Designing a minibinder against a Marinobacter nucleotidyltransferase domain-containing protein

The target is a nucleotidyltransferase domain-containing protein from Marinobacter, possibly one domain of it, and the binder has 72 residues.

Target sequence: MNFGHIIKKMKTEIESCLSGKSNLLAVYGFGSFFRGSNSYSDIDLLVVCRDNSDDALELYYHVLRNLHFKEISTDVPIDITFLSLSEFESQPLRDMAELVPLWRHQ

Starting design: MEEAISFLARRYGLSARVSQRKNPEGEDVIHIEFRAERDGGVFVVELPPDISDLVAFRIIDQAIKEYAREAQ

The predicted pose of the binder on its target:
């Protein structure tokens, strides 16, 4: 399965699993997998939520319970980082310039 | 807080032992000893008792990920 096909499947599962969550703003990929490296040890995702209200914790539980990417043949763990919009705008990740958009709220 | 500890322990294949202690500065902390069920490895997270469940969740989740990275 090539890289582009993997990304398409990831986008589809994210949409299926997470569309309709009002506190969810965006999901990005980052790190070596999304840079196309052959030497990645995990797949890195960033989930950006609107704010750190009570709904954010429920979103985190929902994402972790339901977003598994079972149709993608990878043996590496999926590492999910959560940020609010204000935290995201403060640029807390060193890979911020290399984010790959996977899903965005309209 | 106890819900976040339980959820994250179950997700990552850990058991958790929770107690209240004093840190070296004499402040109350929640002491969480995590034990990996697969290999018995142990690590500790200490939290202020008065933080929100969201903050506790994020600190514990990050500590577990850091432990897993270092154990490789």
């Amino acid at each position: 399965m090539n890289f582009g096909h993997i990304i398409k499947k990831m986008k589809t599962e994210i949409e299926s699993c997470l569309s309709g969550k009002s506190n969810l703003l965006a999901v990005y990929g980052f790190g070596s997998f999304f840079r196309g490296s052959n030497s990645y040890s995990d797949i890195d995702l960033l989930v950006v939520c609107r704010d750190n209200s009570d709904d954010a914790l429920e979103l985190y539980y929902h994402v972790l319970r339901n977003l598994h990417f079972k149709e993608i043949s990878t043996d590496v763990p999926i590492d999910i980082t959560f940020l609010s919009l204000s935290e995201f705008e403060s640029q807390p990740l060193r890979d911020m310039a290399e984010l790959v958009p996977l899903w965005r709220h309209q | 807080m106890e819900e976040a500890i339980s959820f994250l322990a179950r997700r990552y294949g850990l058991s958790a032992r929770v107690s209240q202690r004093k840190n070296p500065e004499g402040e109350d902390v929640i002491h969480i000893e995590f034990r990996a069920e697969r290999d018995g490895g142990v690590f500790v997270v200490e939290l202020p008792p008065d933080i929100s469940d969201l903050v506790a969740f994020r600190i514990i989740d990050q500590a577990i990920k850091e432990y897993a990275r270092e154990a490789q």

The starting design sits on the target through two helices. On the first, Phe7 rests against target Tyr61, Leu64 and Arg65, while Arg11 touches target Leu64 and hydrogen bonds to its backbone. On the second, Leu54 and Phe57 cover a largely hydrophobic patch around target Leu57 and Tyr60. Further along, binder Arg58 and Lys65 form salt bridges with target Glu87 and Asp79, and hydrogen bonds with the backbone of target Phe82 and Ile80, respectively.

All structures and binding outcomes here are computed, not measured. Each trial is compared with the parent, the best design so far.

Trial 1. Does R11K with L54F enhance predicted binding? Prediction: no, it reduces binding. In the parent, Arg11 reaches the backbone of target Leu64, and binder Leu54 fits against target Asn52, Leu57 and Tyr60. The variant cannot be placed reliably, so either the shorter lysine or the bulkier ring could be responsible.

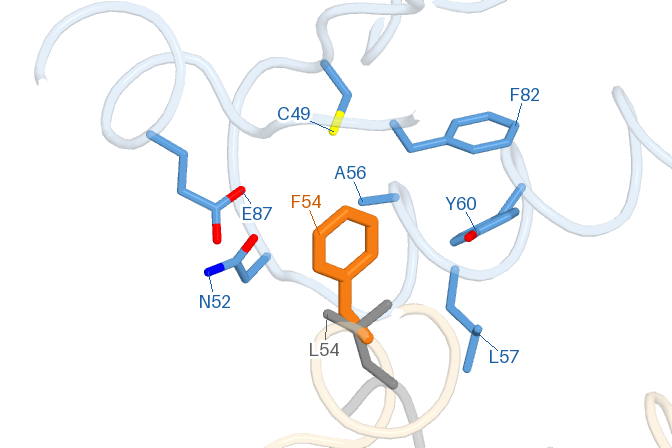
L54F near target Asn52, Leu57 and Tyr60, with the old side chain gray, the new one orange and target residues blue. Dashes in these pictures mark polar contacts in a single prediction; the text follows the consensus of the predictions, so the two can differ.

Trial 2. What would you expect from E3D with F7R? Prediction: weaker binding, likely. Binder Glu3 only grazes target Tyr61, whereas Phe7 lies against target Tyr61, Leu64 and Arg65. No dependable pose emerges for the variant. Trading that ring for a positive charge beside target Arg65 is a plausible cause, though the mutations are not separated.

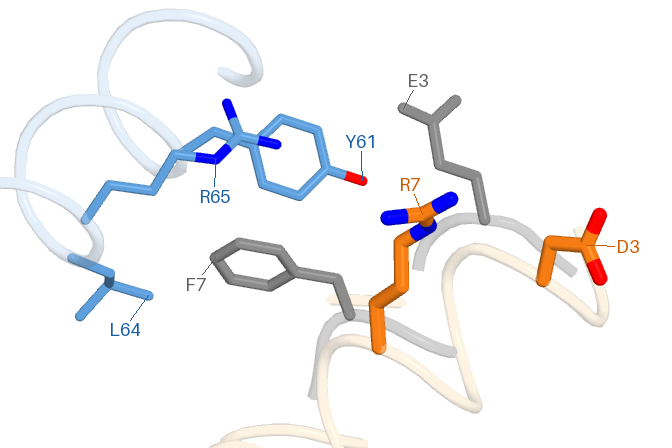
F7R and E3D laid onto the parent's pose, beside target Tyr61, Leu64 and Arg65.

Trial 3. Would you estimate that V55D improves, impairs or maintains binding? Prediction: it likely improves binding. Neither valine nor aspartate at this second-helix position makes a lasting contact with the target, so the contacts do not explain the gain. V55D is carried forward.

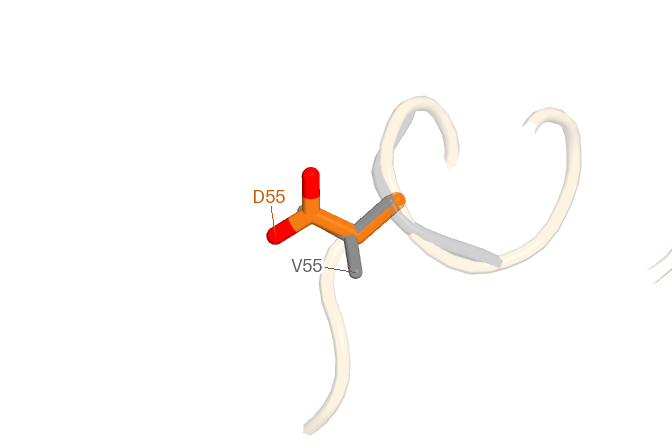
V55D, with no target residue close enough to draw.

Trial 4. Does E3L with D61H help or harm modelled binding? Prediction: it harms binding greatly. In this parent, Glu3 leans on target Tyr61 and forms a salt bridge with target Arg65, which leucine cannot make. Binder Asp61 only brushes target Ile80. The variant's placement is uncertain, and this trial alone cannot assign the loss.

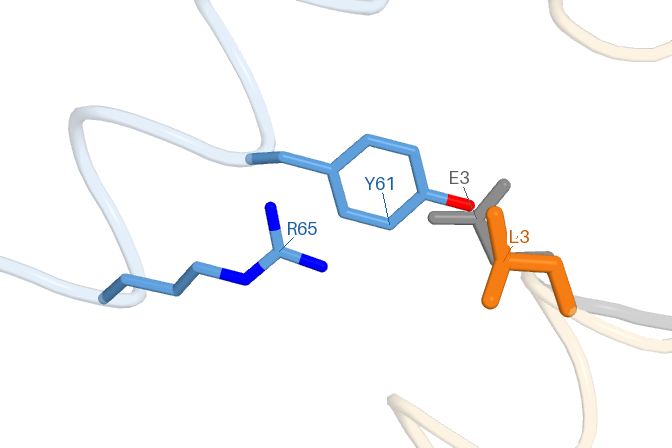
E3L laid onto the parent's pose, beside target Tyr61 and Arg65.

Trial 5. Is the variant with R58S and D61M a stronger or weaker binder than the parent? Prediction: much weaker. Binder Arg58 lies along target Tyr60 and pairs with target Glu87, while binder Asp61 makes little contact. Serine lacks arginine's reach and charge, which may be why the variant finds no convincing pose, although methionine could contribute.

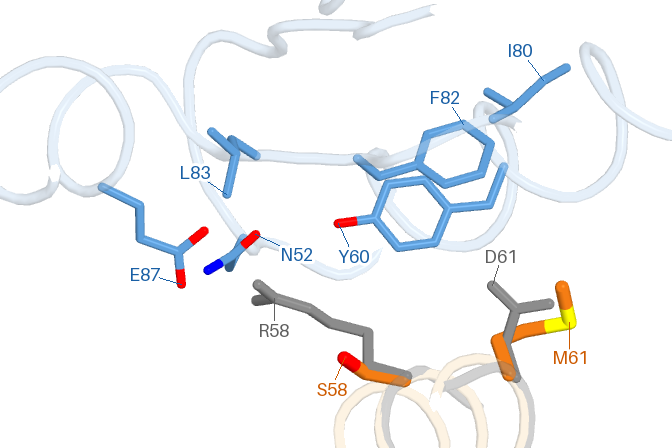
R58S and D61M laid onto the parent's pose, near target Tyr60, Ile80 and Glu87.

Trial 6. Does R58N give better predicted affinity than the parent has? Prediction: no, far poorer affinity. Replacing binder Arg58 alone is enough to leave the pose unresolved. Asparagine can hydrogen bond, but it is short and neutral, so it probably sacrifices both the packing against target Tyr60 and the attraction to target Glu87.

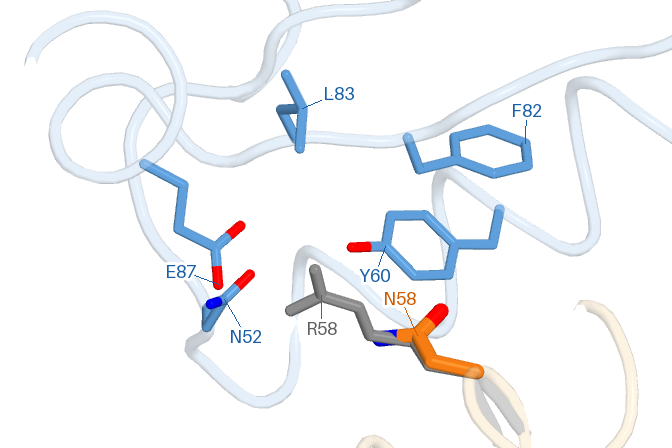
R58N laid onto the parent's pose, near target Tyr60, Phe82 and Glu87.

Trial 7. Does D53E enhance modelled binding? Prediction: no, it reduces binding sharply. Binder Asp53 makes only glancing contact with target Leu57, and glutamate keeps the charge while adding one methylene group. Yet the variant has no reliable placement, a result the contacts leave unexplained.

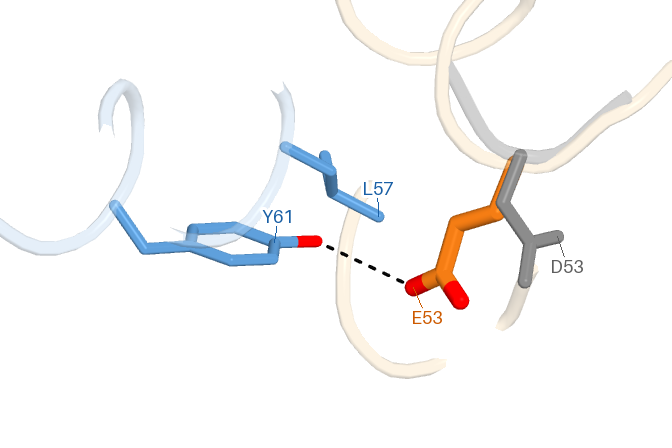
D53E near target Leu57 and Tyr61.

Trial 8. What would you expect from D61H alone? Prediction: much stronger binding, probably. Where binder Asp61 hardly reaches target Ile80, histidine settles against target Phe82, suggesting that a ring suits this nonpolar spot better than a carboxylate. Binder Lys65 gains a hydrogen bond to target Thr81 but stops packing against target Asp79. Also lost are the Glu3 salt bridge to target Arg65 and the packing of Arg11 against target Leu64. D61H is carried forward, and its success points to E3L as the liability in trial 4.

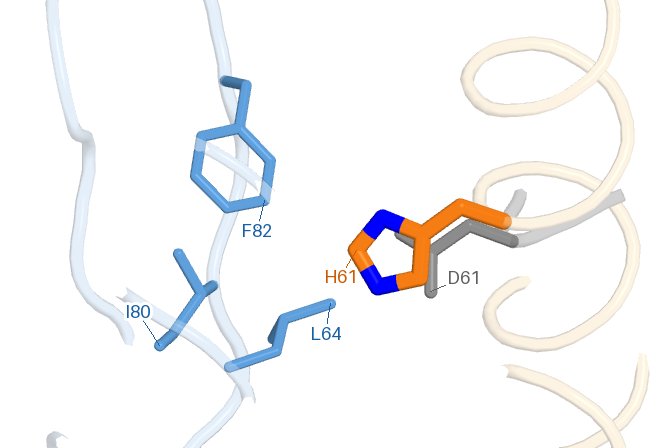
D61H near target Leu64, Ile80 and Phe82.

Trial 9. Would you estimate that F57L with R58T improves, impairs or maintains binding? Prediction: it likely impairs binding severely. Binder Phe57 spans target Leu57, Tyr60, Tyr61 and Leu64, and its neighbour Arg58 pairs with target Glu87. The variant cannot be positioned with confidence. Losing arginine could suffice, so the cost of losing the ring is unknown.

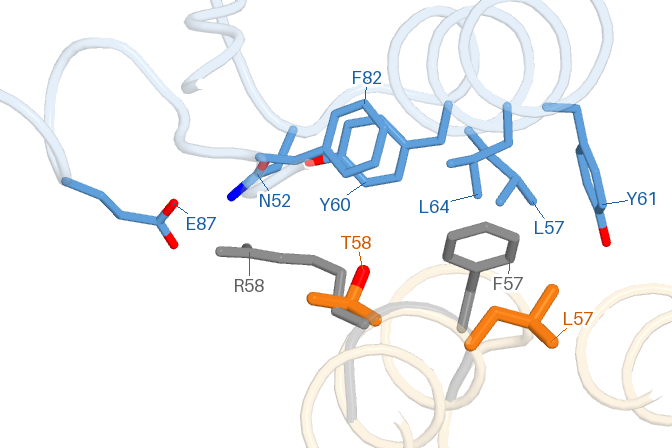
F57L and R58T laid onto the parent's pose, near target Tyr60, Leu64 and Glu87.

Trial 10. Does E3Q with A4L help or harm predicted binding? Prediction: it harms binding greatly. Both first-helix positions meet target Tyr61, Glu3 by packing and Ala4 through a backbone hydrogen bond. The variant has no clear pose. Lost charge or added bulk might disturb this end of the helix.

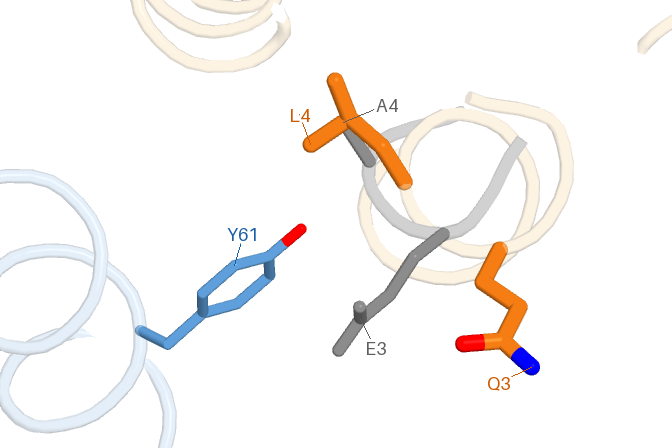
E3Q and A4L laid onto the parent's pose, beside target Tyr61.

Trial 11. Is the L54F variant a stronger or weaker binder than the parent? Prediction: much weaker. Phenylalanine keeps leucine's contacts with target Asn52 and Tyr60 but exchanges target Leu57 for Ala56, while binder Arg11 regains its packing against target Leu64. The rigid ring may fit this patch less well, with no polar group to compensate.

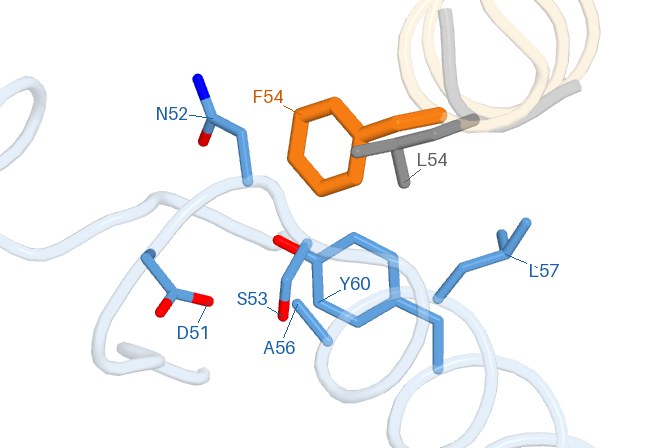
L54F among target Asn52, Ala56, Leu57 and Tyr60.

Trial 12. Does A4K with L54Y give better predicted affinity than the parent has? Prediction: yes, better affinity. In place of alanine's backbone hydrogen bond, binder Lys4 lies across target Leu57 and Tyr61 and forms a salt bridge with target Glu58. Binder Tyr54 nestles against target Asn52, Ala56, Leu57 and Phe82, adding hydrogen bonds to target Glu87 and the backbone of target Ser84 that leucine's side chain cannot make. Binder His61 trades target Phe82 for a hydrogen bond to target Tyr60, and binder Glu3 and Phe57 stop packing against target Tyr61. Either mutation may supply the gain, and both are carried forward.

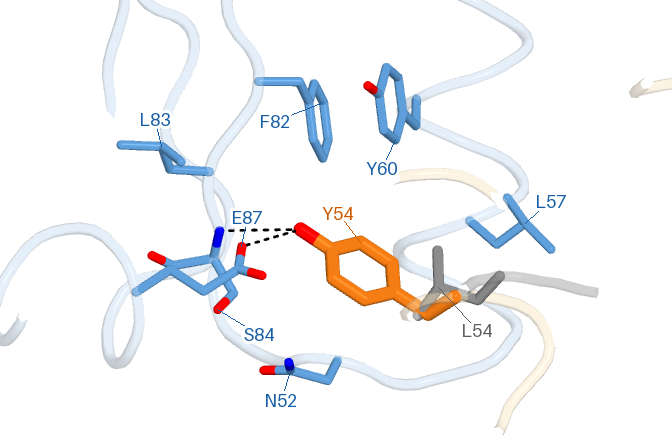
L54Y near target Phe82, Ser84 and Glu87.

Trial 13. Does Q62R with R69K enhance modelled binding? Prediction: no, it reduces binding. Neither second-helix position holds steady contact with the target before or after. Binder Arg11 again gains packing against target Leu64, but that does not account for the decline.

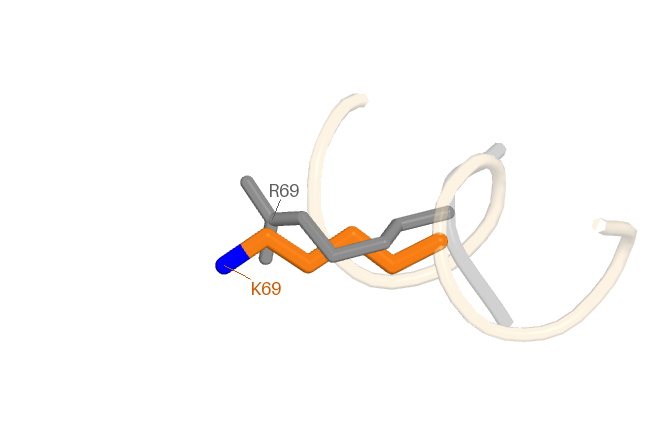
R69K, with no target residue close enough to draw.

Trial 14. What would you expect from Y54F? Prediction: weaker binding, likely. The ring remains well surrounded and adds contacts with target Cys49 and Tyr60, but the hydrogen bonds to target Ser84 and Glu87 disappear. Since only the hydroxyl is removed, those bonds appear to be worth more than the extra packing.

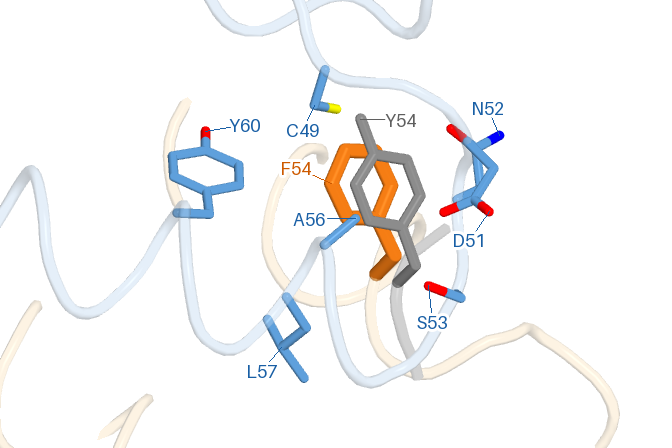
Y54F among target Cys49, Asn52, Ala56 and Tyr60.

Trial 15. Would you estimate that D53N with Y54F improves, impairs or maintains binding? Prediction: it likely impairs binding. Binder Asp53 sits near the like charge of target Asp54, and asparagine turns that encounter into a hydrogen bond. However, tyrosine's hydrogen bonds are gone, and binder Phe7 and His61 lose packing against target Leu64 and Tyr60, respectively. Easing the repulsion apparently does not cover these losses.

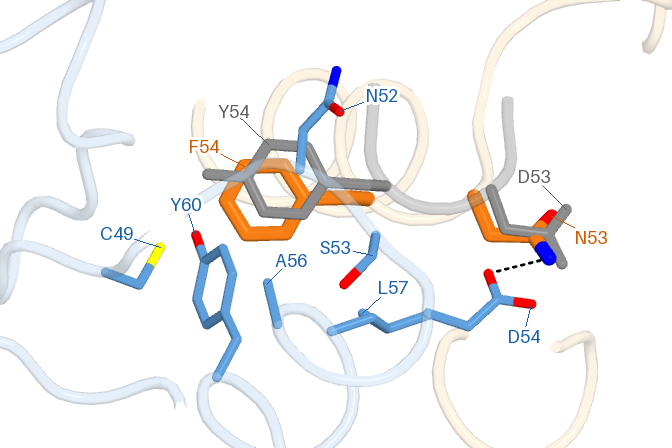
Y54F and D53N near target Asn52, Asp54 and Leu57.

Trial 16. Does K65M with A68R help or harm predicted binding? Prediction: it harms binding greatly. Methionine still touches target Asp79 but gives up lysine's salt bridge to it and the hydrogen bond to the backbone of target Ile80. Binder Arg68, unlike alanine, reaches target Pro77 and pairs with target Asp79. Among other shifts, binder Tyr54 gains hydrogen bonds to target Asn52 and Tyr60, while Lys4 loses target Leu57 and Glu58. Moving the charge a turn along the helix seems a poor substitute.

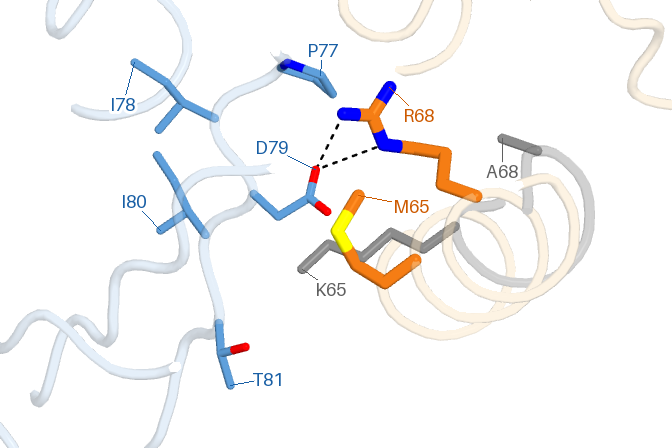
K65M and A68R near target Pro77, Asp79 and Ile80.

Trial 17. Is the R58W variant a stronger or weaker binder than the parent? Prediction: much weaker. Binder Arg58 engages target Tyr60, Glu87 and the Phe82 backbone, whereas the tryptophan variant has no trustworthy pose. A large neutral replacement fails as the small ones do, suggesting that arginine's charge and hydrogen bonding matter beyond its size.

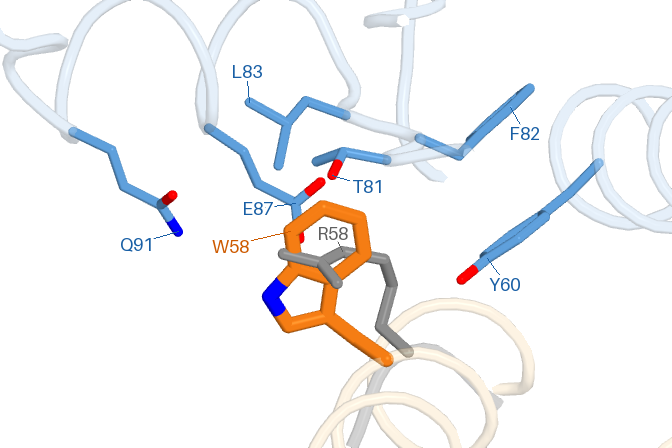
R58W laid onto the parent's pose, near target Tyr60, Phe82 and Glu87.

Trial 18. Does K65Q give better predicted affinity than the parent has? Prediction: no, far poorer affinity. Glutamine merely skims target Asp79 and Ile80, where lysine makes a salt bridge and a backbone hydrogen bond. This single mutation suggests that the target strand needs a long, positively charged partner.

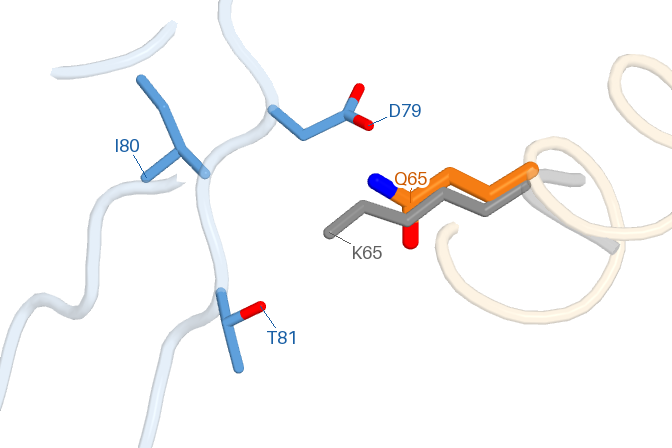
K65Q beside target Asp79, Ile80 and Thr81.

Trial 19. Does D55G enhance modelled binding? Prediction: no, binding is essentially unaltered. Binder Asp55 lies near the like charge of target Glu87, and glycine makes no lasting contact. Any relief from repulsion may be offset by glycine's weak tendency to form helices. The parent stays.

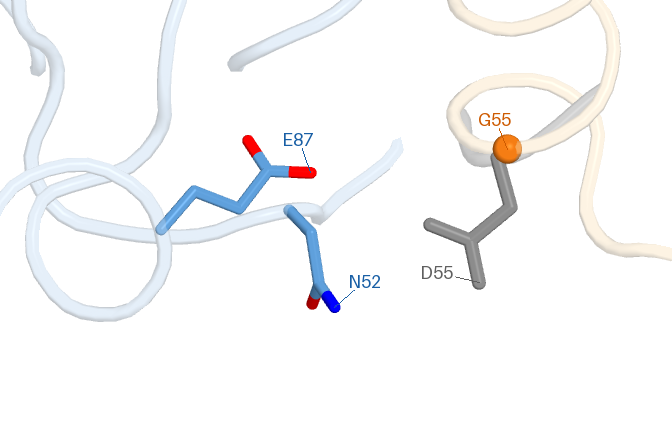
D55G near target Asn52 and Glu87.

The best design overall comes from trial 12. It carries A4K, L54Y, V55D and D61H, has a confidently modelled interface, and is predicted to bind far better than the start.

Final design: MEEKISFLARRYGLSARVSQRKNPEGEDVIHIEFRAERDGGVFVVELPPDISDYDAFRIIHQAIKEYAREAQ

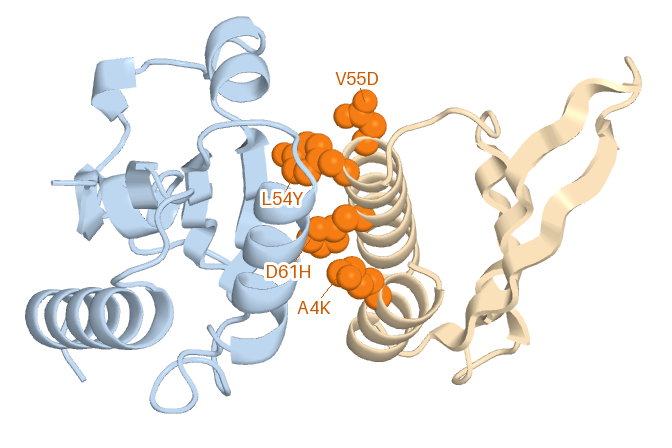
The final complex, with the target pale blue, the binder pale orange and side chains that differ from the start as orange spheres.

For this target, the predictions favor aromatic packing bordered by long, positively charged side chains. Binder Phe7 and Phe57 cover the target helix bearing Leu57, Tyr60, Tyr61 and Leu64, although neither is tested alone. Binder position 54 does best with tyrosine, whose hydroxyl can reach target Ser84 and Glu87, and binder position 61 prefers histidine to aspartate. Binder Arg58 and Lys65 are the clearest requirements, each joining a salt bridge to a hydrogen bond with the target backbone. Lys4 adds a bridge to target Glu58, though its own share is unknown.

The predictions argue against neutral replacements at binder positions 58 and 65, phenylalanine at 54, glutamate at 53 and probably leucine at 3. They also favor caution at the edges of the interface, where residues with little or no target contact can still change the outcome.